Q: The target is a bacterial DUF4325 domain-containing protein.

Target sequence: MELKKILGSSLATNPKQGKSFFSSLNKAAKGSNEIEISFEGIELLSSAFLNESIGKFVMMFPDKESNVKFIYPSDQPIFETKVNDVLDNVKMGDKYDEWLENAQTH

Starting minibinder: MSKEELFRLVDLILEIMRENGYQSREEAEAVSAHRSRRGRLAEIYGSLPEDEREGFIMALLEDVILLIREAIKYMGKEEFVKEVRKRLN

A model of the two together, with the target as the first chain:
Amino acid sequence: MELKKILGSSLATNPKQGKSFFSSLNKAAKGSNEIEISFEGIELLSSAFLNESIGKFVMMFPDKESNVKFIYPSDQPIFETKVNDVLDNVKMGDKYDEWLENAQTH
Amino acid sequence: MSKEELFRLVDLILEIMRENGYQSREEAEAVSAHRSRRGRLAEIYGSLPEDEREGFIMALLEDVILLIREAIKYMGKEEFVKEVRKRLN
Repeated sequence: MELKKILGSSLATNPKQGKSFFSSLNKAAKGSNEIEISFEGIELLSSAFLNESIGKFVMMFPDKESNVKFIYPSDQPIFETKVNDVLDNVKMGDKYDEWLENAQTH
Repeated sequence: MSKEELFRLVDLILEIMRENGYQSREEAEAVSAHRSRRGRLAEIYGSLPEDEREGFIMALLEDVILLIREAIKYMGKEEFVKEVRKRLN
């Protein structure tokens, strides 16, 4: 899956884009055992986008996390750090529960 | 915080890391990529609808925070703070 193509933008920076990409992830997971997400051509990547897309997907389908692979552009090594931080936050039980409660009340 | 202020912070942190010797090629490539992209990012920001600009600024701020984290990991907190103060005065 090429993120730039799916978003139609080099910016992956807001929750609306995240919700849209989450829908694409759900469709891809139904059709394949393995999902590959490419960040090639992305100029900015935010945790708001990641939380609503990849973070939400792994949260809802934790047994599928090992099936998700990432391709990072060589000129954006901090993207891997951002993605790993989001995934680590999903795995923090107490903080994760607080995120769920806040999302449901808003 | 304005995009200009965030770009200045990115440049400051990147210069501190460069002048104190990066140990990894990946960190050096991240530094170079950010500098070469600054003009393009400013043009993208200028063309954004108002309701998308906050997301851009937040993503750039996240980059600043991550760069600070990497600089502290590389050189230590005390030395990083010393280098920042030196450049602010």

All structures and effects on binding here come from computer predictions, not from experiments. What does the first candidate, R37L+I44D+L48P+F56I, do?

A: The binder's loop residue Arg37 makes a salt bridge to the target's Glu43 and hydrogen bonds to its Glu43 backbone and Gln76. Binder Ile44, Leu48 and Phe56 touch target Leu11, with Phe56 also reaching Leu44. The swaps are expected to reduce affinity. No reliable pose emerges, perhaps because polar links and nonpolar packing are disturbed together.

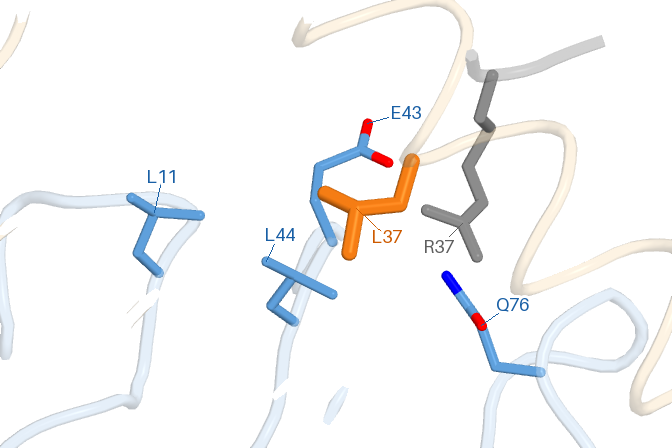
R37L overlaid on the parent's pose, with the old side chain gray, the new one orange, and target Leu11, Glu43, Leu44 and Gln76 blue. Throughout, dashed lines are the polar contacts of just the one model drawn; the text follows the consensus of the predictions, so the two can differ.

Q: What about A30G+A59M+E62R+R69E?

A: Binder Ala30 touches target Pro77. On the binder's fourth helix, Ala59 sits against target Leu44 and Ser46, Glu62 bonds to Ser47 and Lys82, and Arg69 pairs with Asp85. This is a large predicted loss. The placement is uncertain, but both charge reversals would put like charges together.

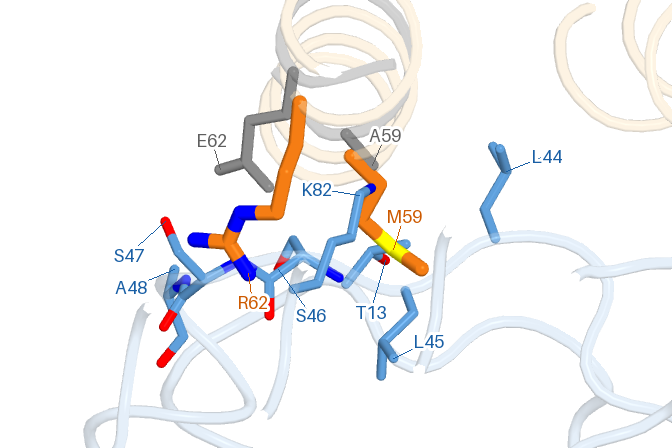
E62R and A59M overlaid on the parent's pose, near target Leu44, Ser46, Ser47 and Lys82.

Q: And Y45F+E62K?

A: Binder Tyr45 has no stable contact, while Glu62 hydrogen-bonds to the side chain and backbone of target Ser47 and forms a salt bridge with Lys82. The candidate is a much poorer predicted binder, with no dependable pose. Lysine cannot accept those hydrogen bonds and would repel Lys82, so it is the likelier cause.

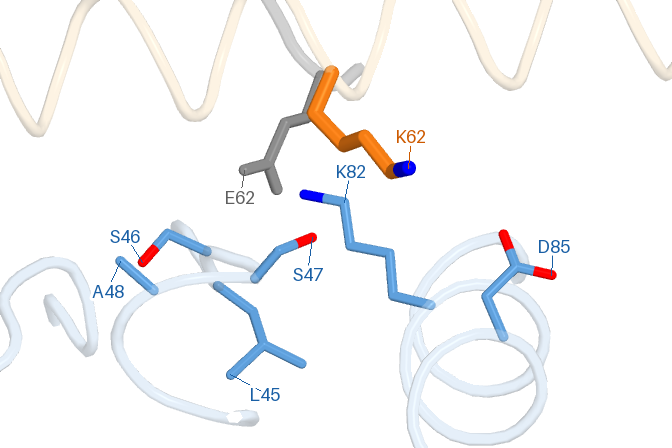
E62K beside target Ser46, Ser47 and Lys82.

Q: How does L48F+L66K fare?

A: The binder's Leu48, in a loop, rests on target Leu11, and its Leu66 lies against target Ile78 and Lys82. The pair is predicted to be deleterious. Docking is unresolved, though a positive charge between Ile78 and Lys82 is plausibly unwelcome.

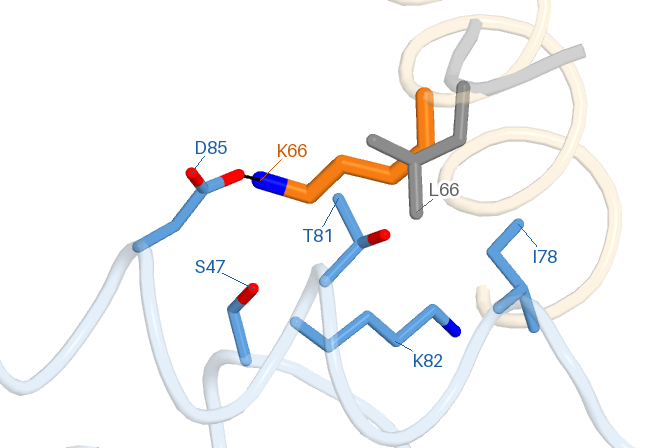
L66K near target Ile78, Thr81 and Lys82.

Q: What if the pair is R37I+L66K?

A: This replaces the binder's arginine at target Glu43 and Gln76, and again its leucine at Ile78 and Lys82. Affinity is expected to fall sharply. No convincing complex forms, and isoleucine's inability to make the arginine's polar bonds may add to any cost of the lysine.

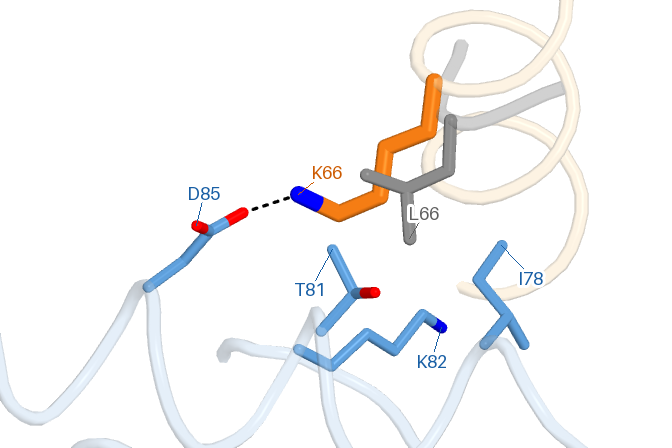
L66K with target Ile78, Thr81, Lys82 and Asp85.

Q: What does I44G do alone?

A: Ile44, on the binder's third helix, packs against target Leu11. Removing its side chain is expected to enhance affinity, so this candidate becomes the parent. Glycine only grazes Leu11, while binder Leu60 now meets target Leu44. The binder may settle differently, although the contacts do not clearly explain the gain.

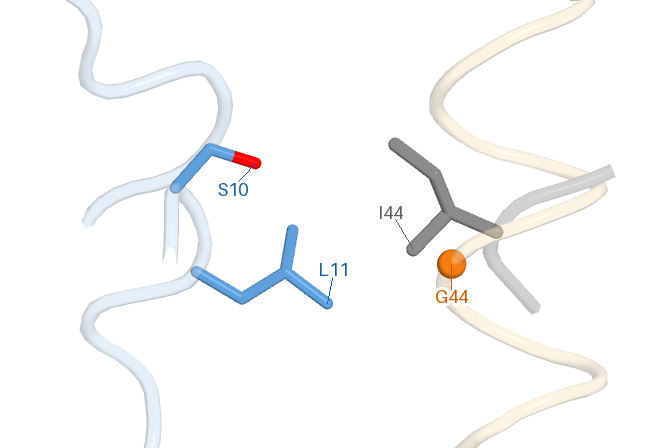
I44G beside target Ser10 and Leu11.

Q: On that parent, what about L48Y?

A: Binder Leu48 leans on target Leu11. The swap brings a large predicted loss and leaves no trustworthy pose. With phenylalanine here also part of a poorer predicted binder, an aromatic ring may fit this spot badly.

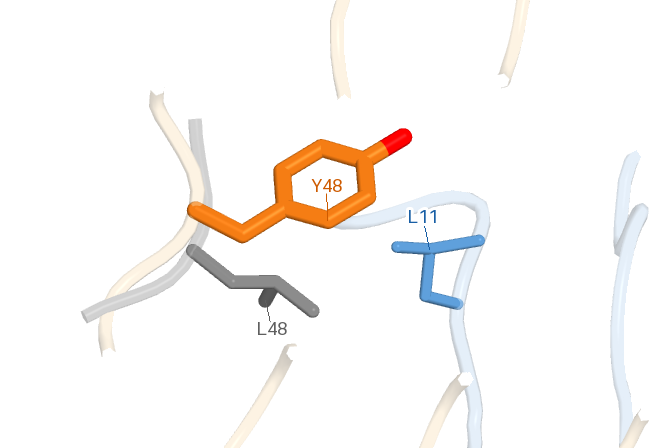
L48Y next to target Leu11.

Q: And L41K+L66V?

A: In this parent, binder Leu41 touches target Glu43, and Leu66 touches Thr81 and Lys82. Together the swaps are predicted to be strongly deleterious. The pose is uncertain, and this candidate alone cannot separate the added charge from the shortened side chain.

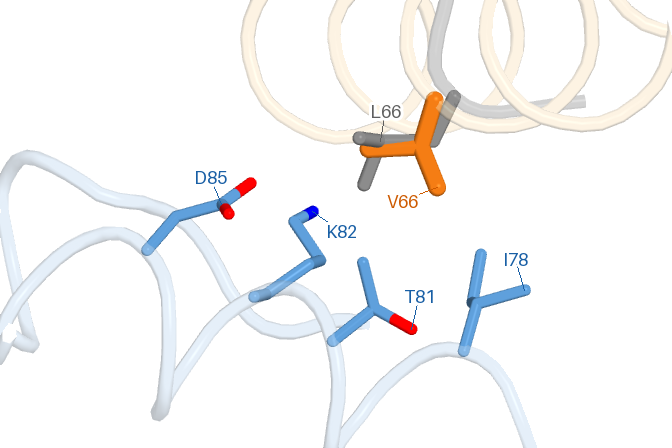
L66V near target Ile78, Thr81 and Lys82.

Q: What happens with R37H+E62G?

A: Binder Arg37 bonds to target Glu43 and Gln76, and Glu62 to Ser47 and Lys82. The result is a far poorer predicted binder that finds no clear placement. Histidine is shorter and mostly uncharged, and glycine has no side chain, so both sets of bonds probably suffer.

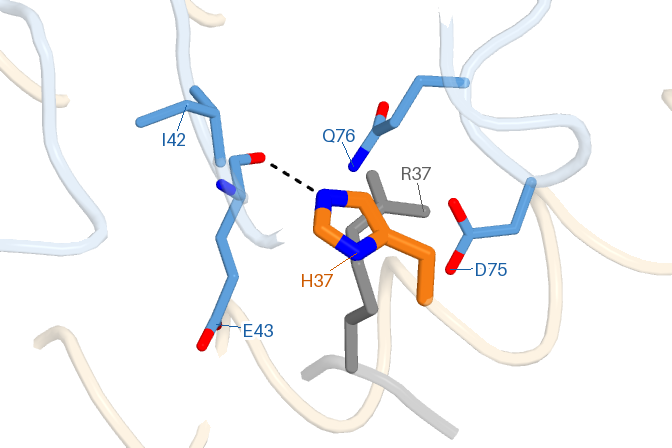
R37H near target Glu43, Asp75 and Gln76.

Q: How about E29N+R40N+A59Q+L67I?

A: Binder Glu29 and Leu67 make no lasting contact, Arg40 forms a salt bridge with target Glu43, and Ala59 nestles against Leu44 and Ser46. These swaps are expected to reduce affinity greatly. Without a reliable pose, the missing charge at 40 and crowding at 59 are only possible explanations.

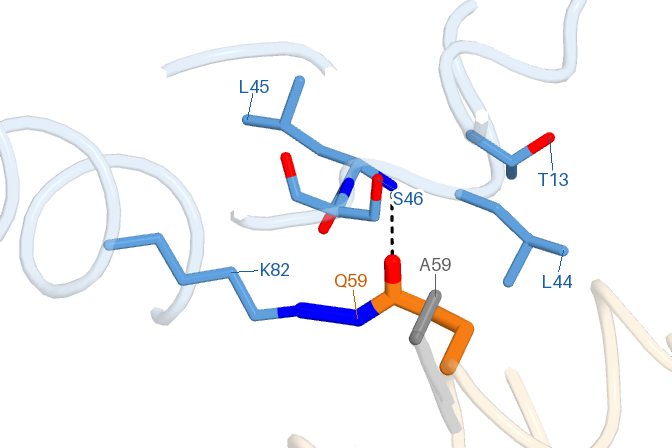
A59Q among target Leu44, Ser46 and Lys82.

Q: What is predicted for R37Y+L60E+E62D+L66M?

A: Binder Arg37 engages target Glu43 and Gln76, Leu60 touches Leu44, Glu62 holds Ser47 and Lys82, and Leu66 meets Thr81 and Lys82. A large loss is predicted, with the docking unsettled. Aspartate keeps the charge at 62 but may lack the reach, and glutamate at 60 would face a nonpolar side chain. No single swap can be blamed.

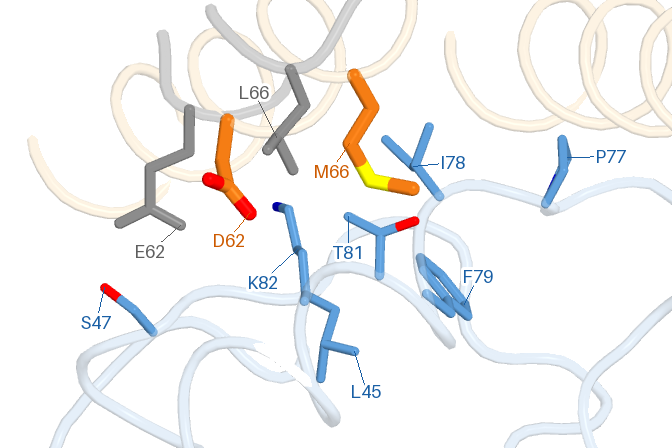
E62D and L66M overlaid on the parent's pose, near target Ser47, Ile78, Thr81 and Lys82.

Q: And M17K+L66V?

A: Met17, on the binder's first helix, has no steady partner on the target, while Leu66 touches target Thr81 and Lys82. The pair is predicted to be neutral, and the parent stays. Lys17 makes no stable contact either, and Val66 packs on target Ile78 and Thr81. Binder Glu29 and Glu70 gain hydrogen bonds to target Ser74 and Thr81, perhaps offsetting the loss of binder Arg37's salt bridge.

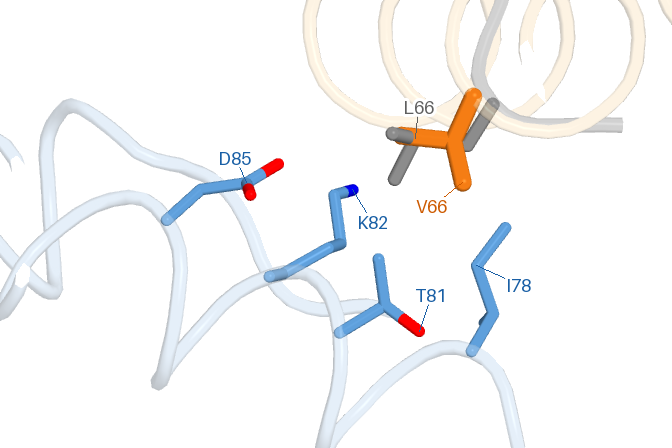
L66V with target Ile78, Thr81 and Lys82.

Q: What does L41K do by itself?

A: Leu41, on the binder's third helix, lies against target Glu43. The swap is predicted to be strongly deleterious. No credible pose remains, even though lysine could in principle pair with glutamate, which suggests the position needs nonpolar packing. This swap could account for the earlier L41K+L66V result.

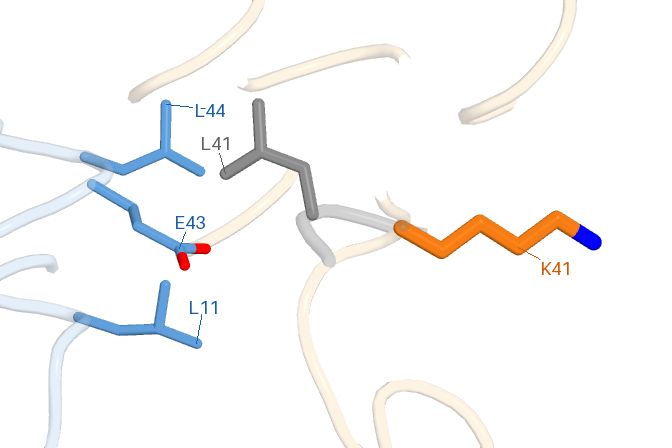
L41K near target Leu11, Glu43 and Leu44.

Q: And R37D by itself?

A: Binder Arg37 has a salt bridge to target Glu43 and a hydrogen bond to Gln76. Reversing its charge gives a large predicted loss and no well-defined complex. In this parent's arrangement, aspartate would probably give up both bonds and face the negative Glu43.

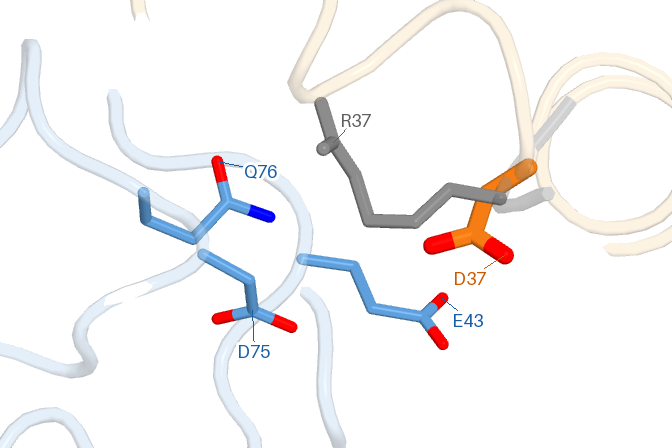
R37D near target Glu43, Asp75 and Gln76.

Q: What about I57R+L66V?

A: Both lie on the binder's fourth helix, where Ile57 has no stable target contact and Leu66 touches target Thr81 and Lys82. This is a better predicted binder and becomes the parent. Val66 again packs on target Ile78 and Thr81, and binder Arg37 again loses its salt bridge. The contrast with M17K+L66V hints that Arg57 helps, but it makes no steady contact, so the interface does not explain why.

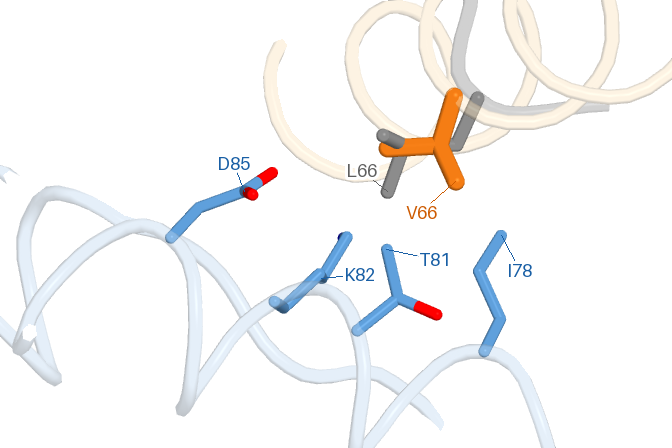
L66V beside target Ile78, Thr81, Lys82 and Asp85.

Q: How does R40F fare?

A: Binder Arg40 rests against target Glu43 and forms a salt bridge with it. The swap is expected to reduce affinity. Phenylalanine finds no lasting partner, and although binder His34 gains a hydrogen bond to target Gln76, binder Ala30, Ala33 and Arg37 lose contact with target Pro77, Asp75 and Glu43, respectively. The salt bridge probably steadies this side of the interface.

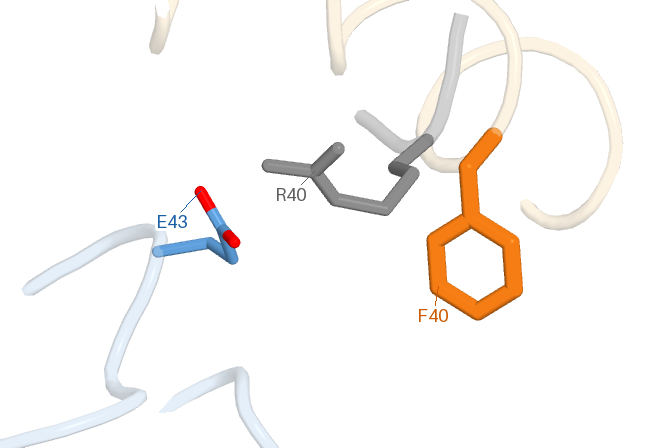
R40F beside target Glu43.

Q: What comes of M17K+V31I+R37D+G44I?

A: Binder Met17 and Val31 have no steady contacts, Arg37 touches target Glu43 and Gln76, and Gly44 only brushes Leu11. The combination is a predicted gain and becomes the parent.

Ile31 packs on target Pro77 and Ile78, and the restored Ile44 on Leu11 and Glu43, while Lys17 and Asp37 make no stable contact. The binder's second helix changes partners: Glu27 meets target Pro77, Ala30 moves from Pro77 to Asp75, Ala33 lets go of Asp75, and His34 hydrogen-bonds to Gln76. That shift, with Arg37's salt bridge already gone, may explain why aspartate is now tolerated. None of the swaps can be credited individually.

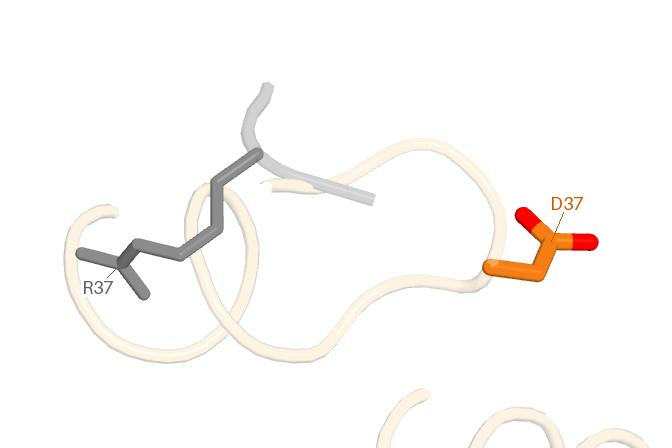
R37D with the old binder overlaid on the new pose, and no target residue close enough to be drawn.

Q: What does L41K do in this parent?

A: Binder Leu41 now touches both Glu43 and Leu44 of the target. The swap is expected to reduce affinity severely. Lysine keeps Glu43 but loses Leu44, and binder Glu27, Ala30 and Ile31 lose their contacts with target Pro77, Asp75 and Ile78. New packing by binder Leu60 on target Leu44 and by Glu62 on Ser46 apparently cannot compensate. Again, a nonpolar side chain seems to matter here.

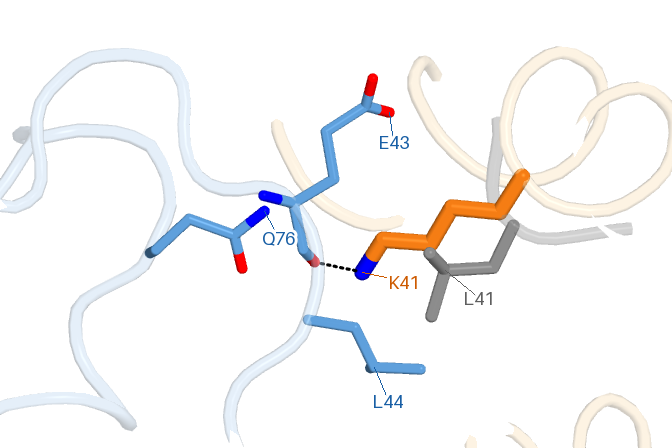
L41K near target Glu43, Leu44 and Gln76.

Q: Which design is best overall?

A: The parent carrying M17K+V31I+R37D+I57R+L66V, with position 44 back to isoleucine. It is a far better predicted binder than the start, and its interface is modelled with confidence.

Final sequence: MSKEELFRLVDLILEIKRENGYQSREEAEAISAHRSDRGRLAEIYGSLPEDEREGFRMALLEDVIVLIREAIKYMGKEEFVKEVRKRLN

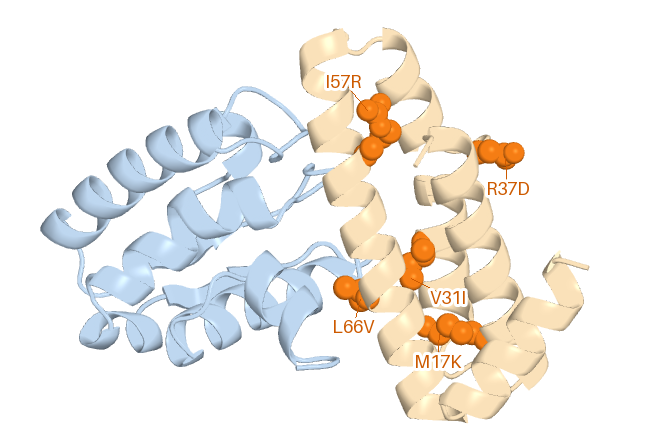
The final complex, with the target pale blue, the binder pale orange and side chains that differ from the start as orange spheres.

Q: What does this target want from a binder?

A: The predictions favor nonpolar packing on two patches. Binder Leu41, Ile44, Phe56 and a small Ala59 cover the target's loop residues Leu11 and Leu44, although glycine also serves at 44. Binder Ile31, Val66 and Leu67 gather around target Ile78, with Ile31 reaching Pro77.

They also favor matched polar partners. Binder Glu62 bonds to target Ser47 and Lys82, Asp63 to Lys82, Arg69 to Asp85, Arg40 to Glu43, and His34 and Arg35 to Gln76. Arginine at 37 appears important in the earlier designs but dispensable in the final one.

The clearest things to avoid in the binder are lysine at 41, tyrosine at 48 and phenylalanine at 40, each a predicted loss alone. Replacing Glu62, enlarging Ala59 or putting lysine at 66 also looks unfavorable, though that evidence comes only from combined swaps.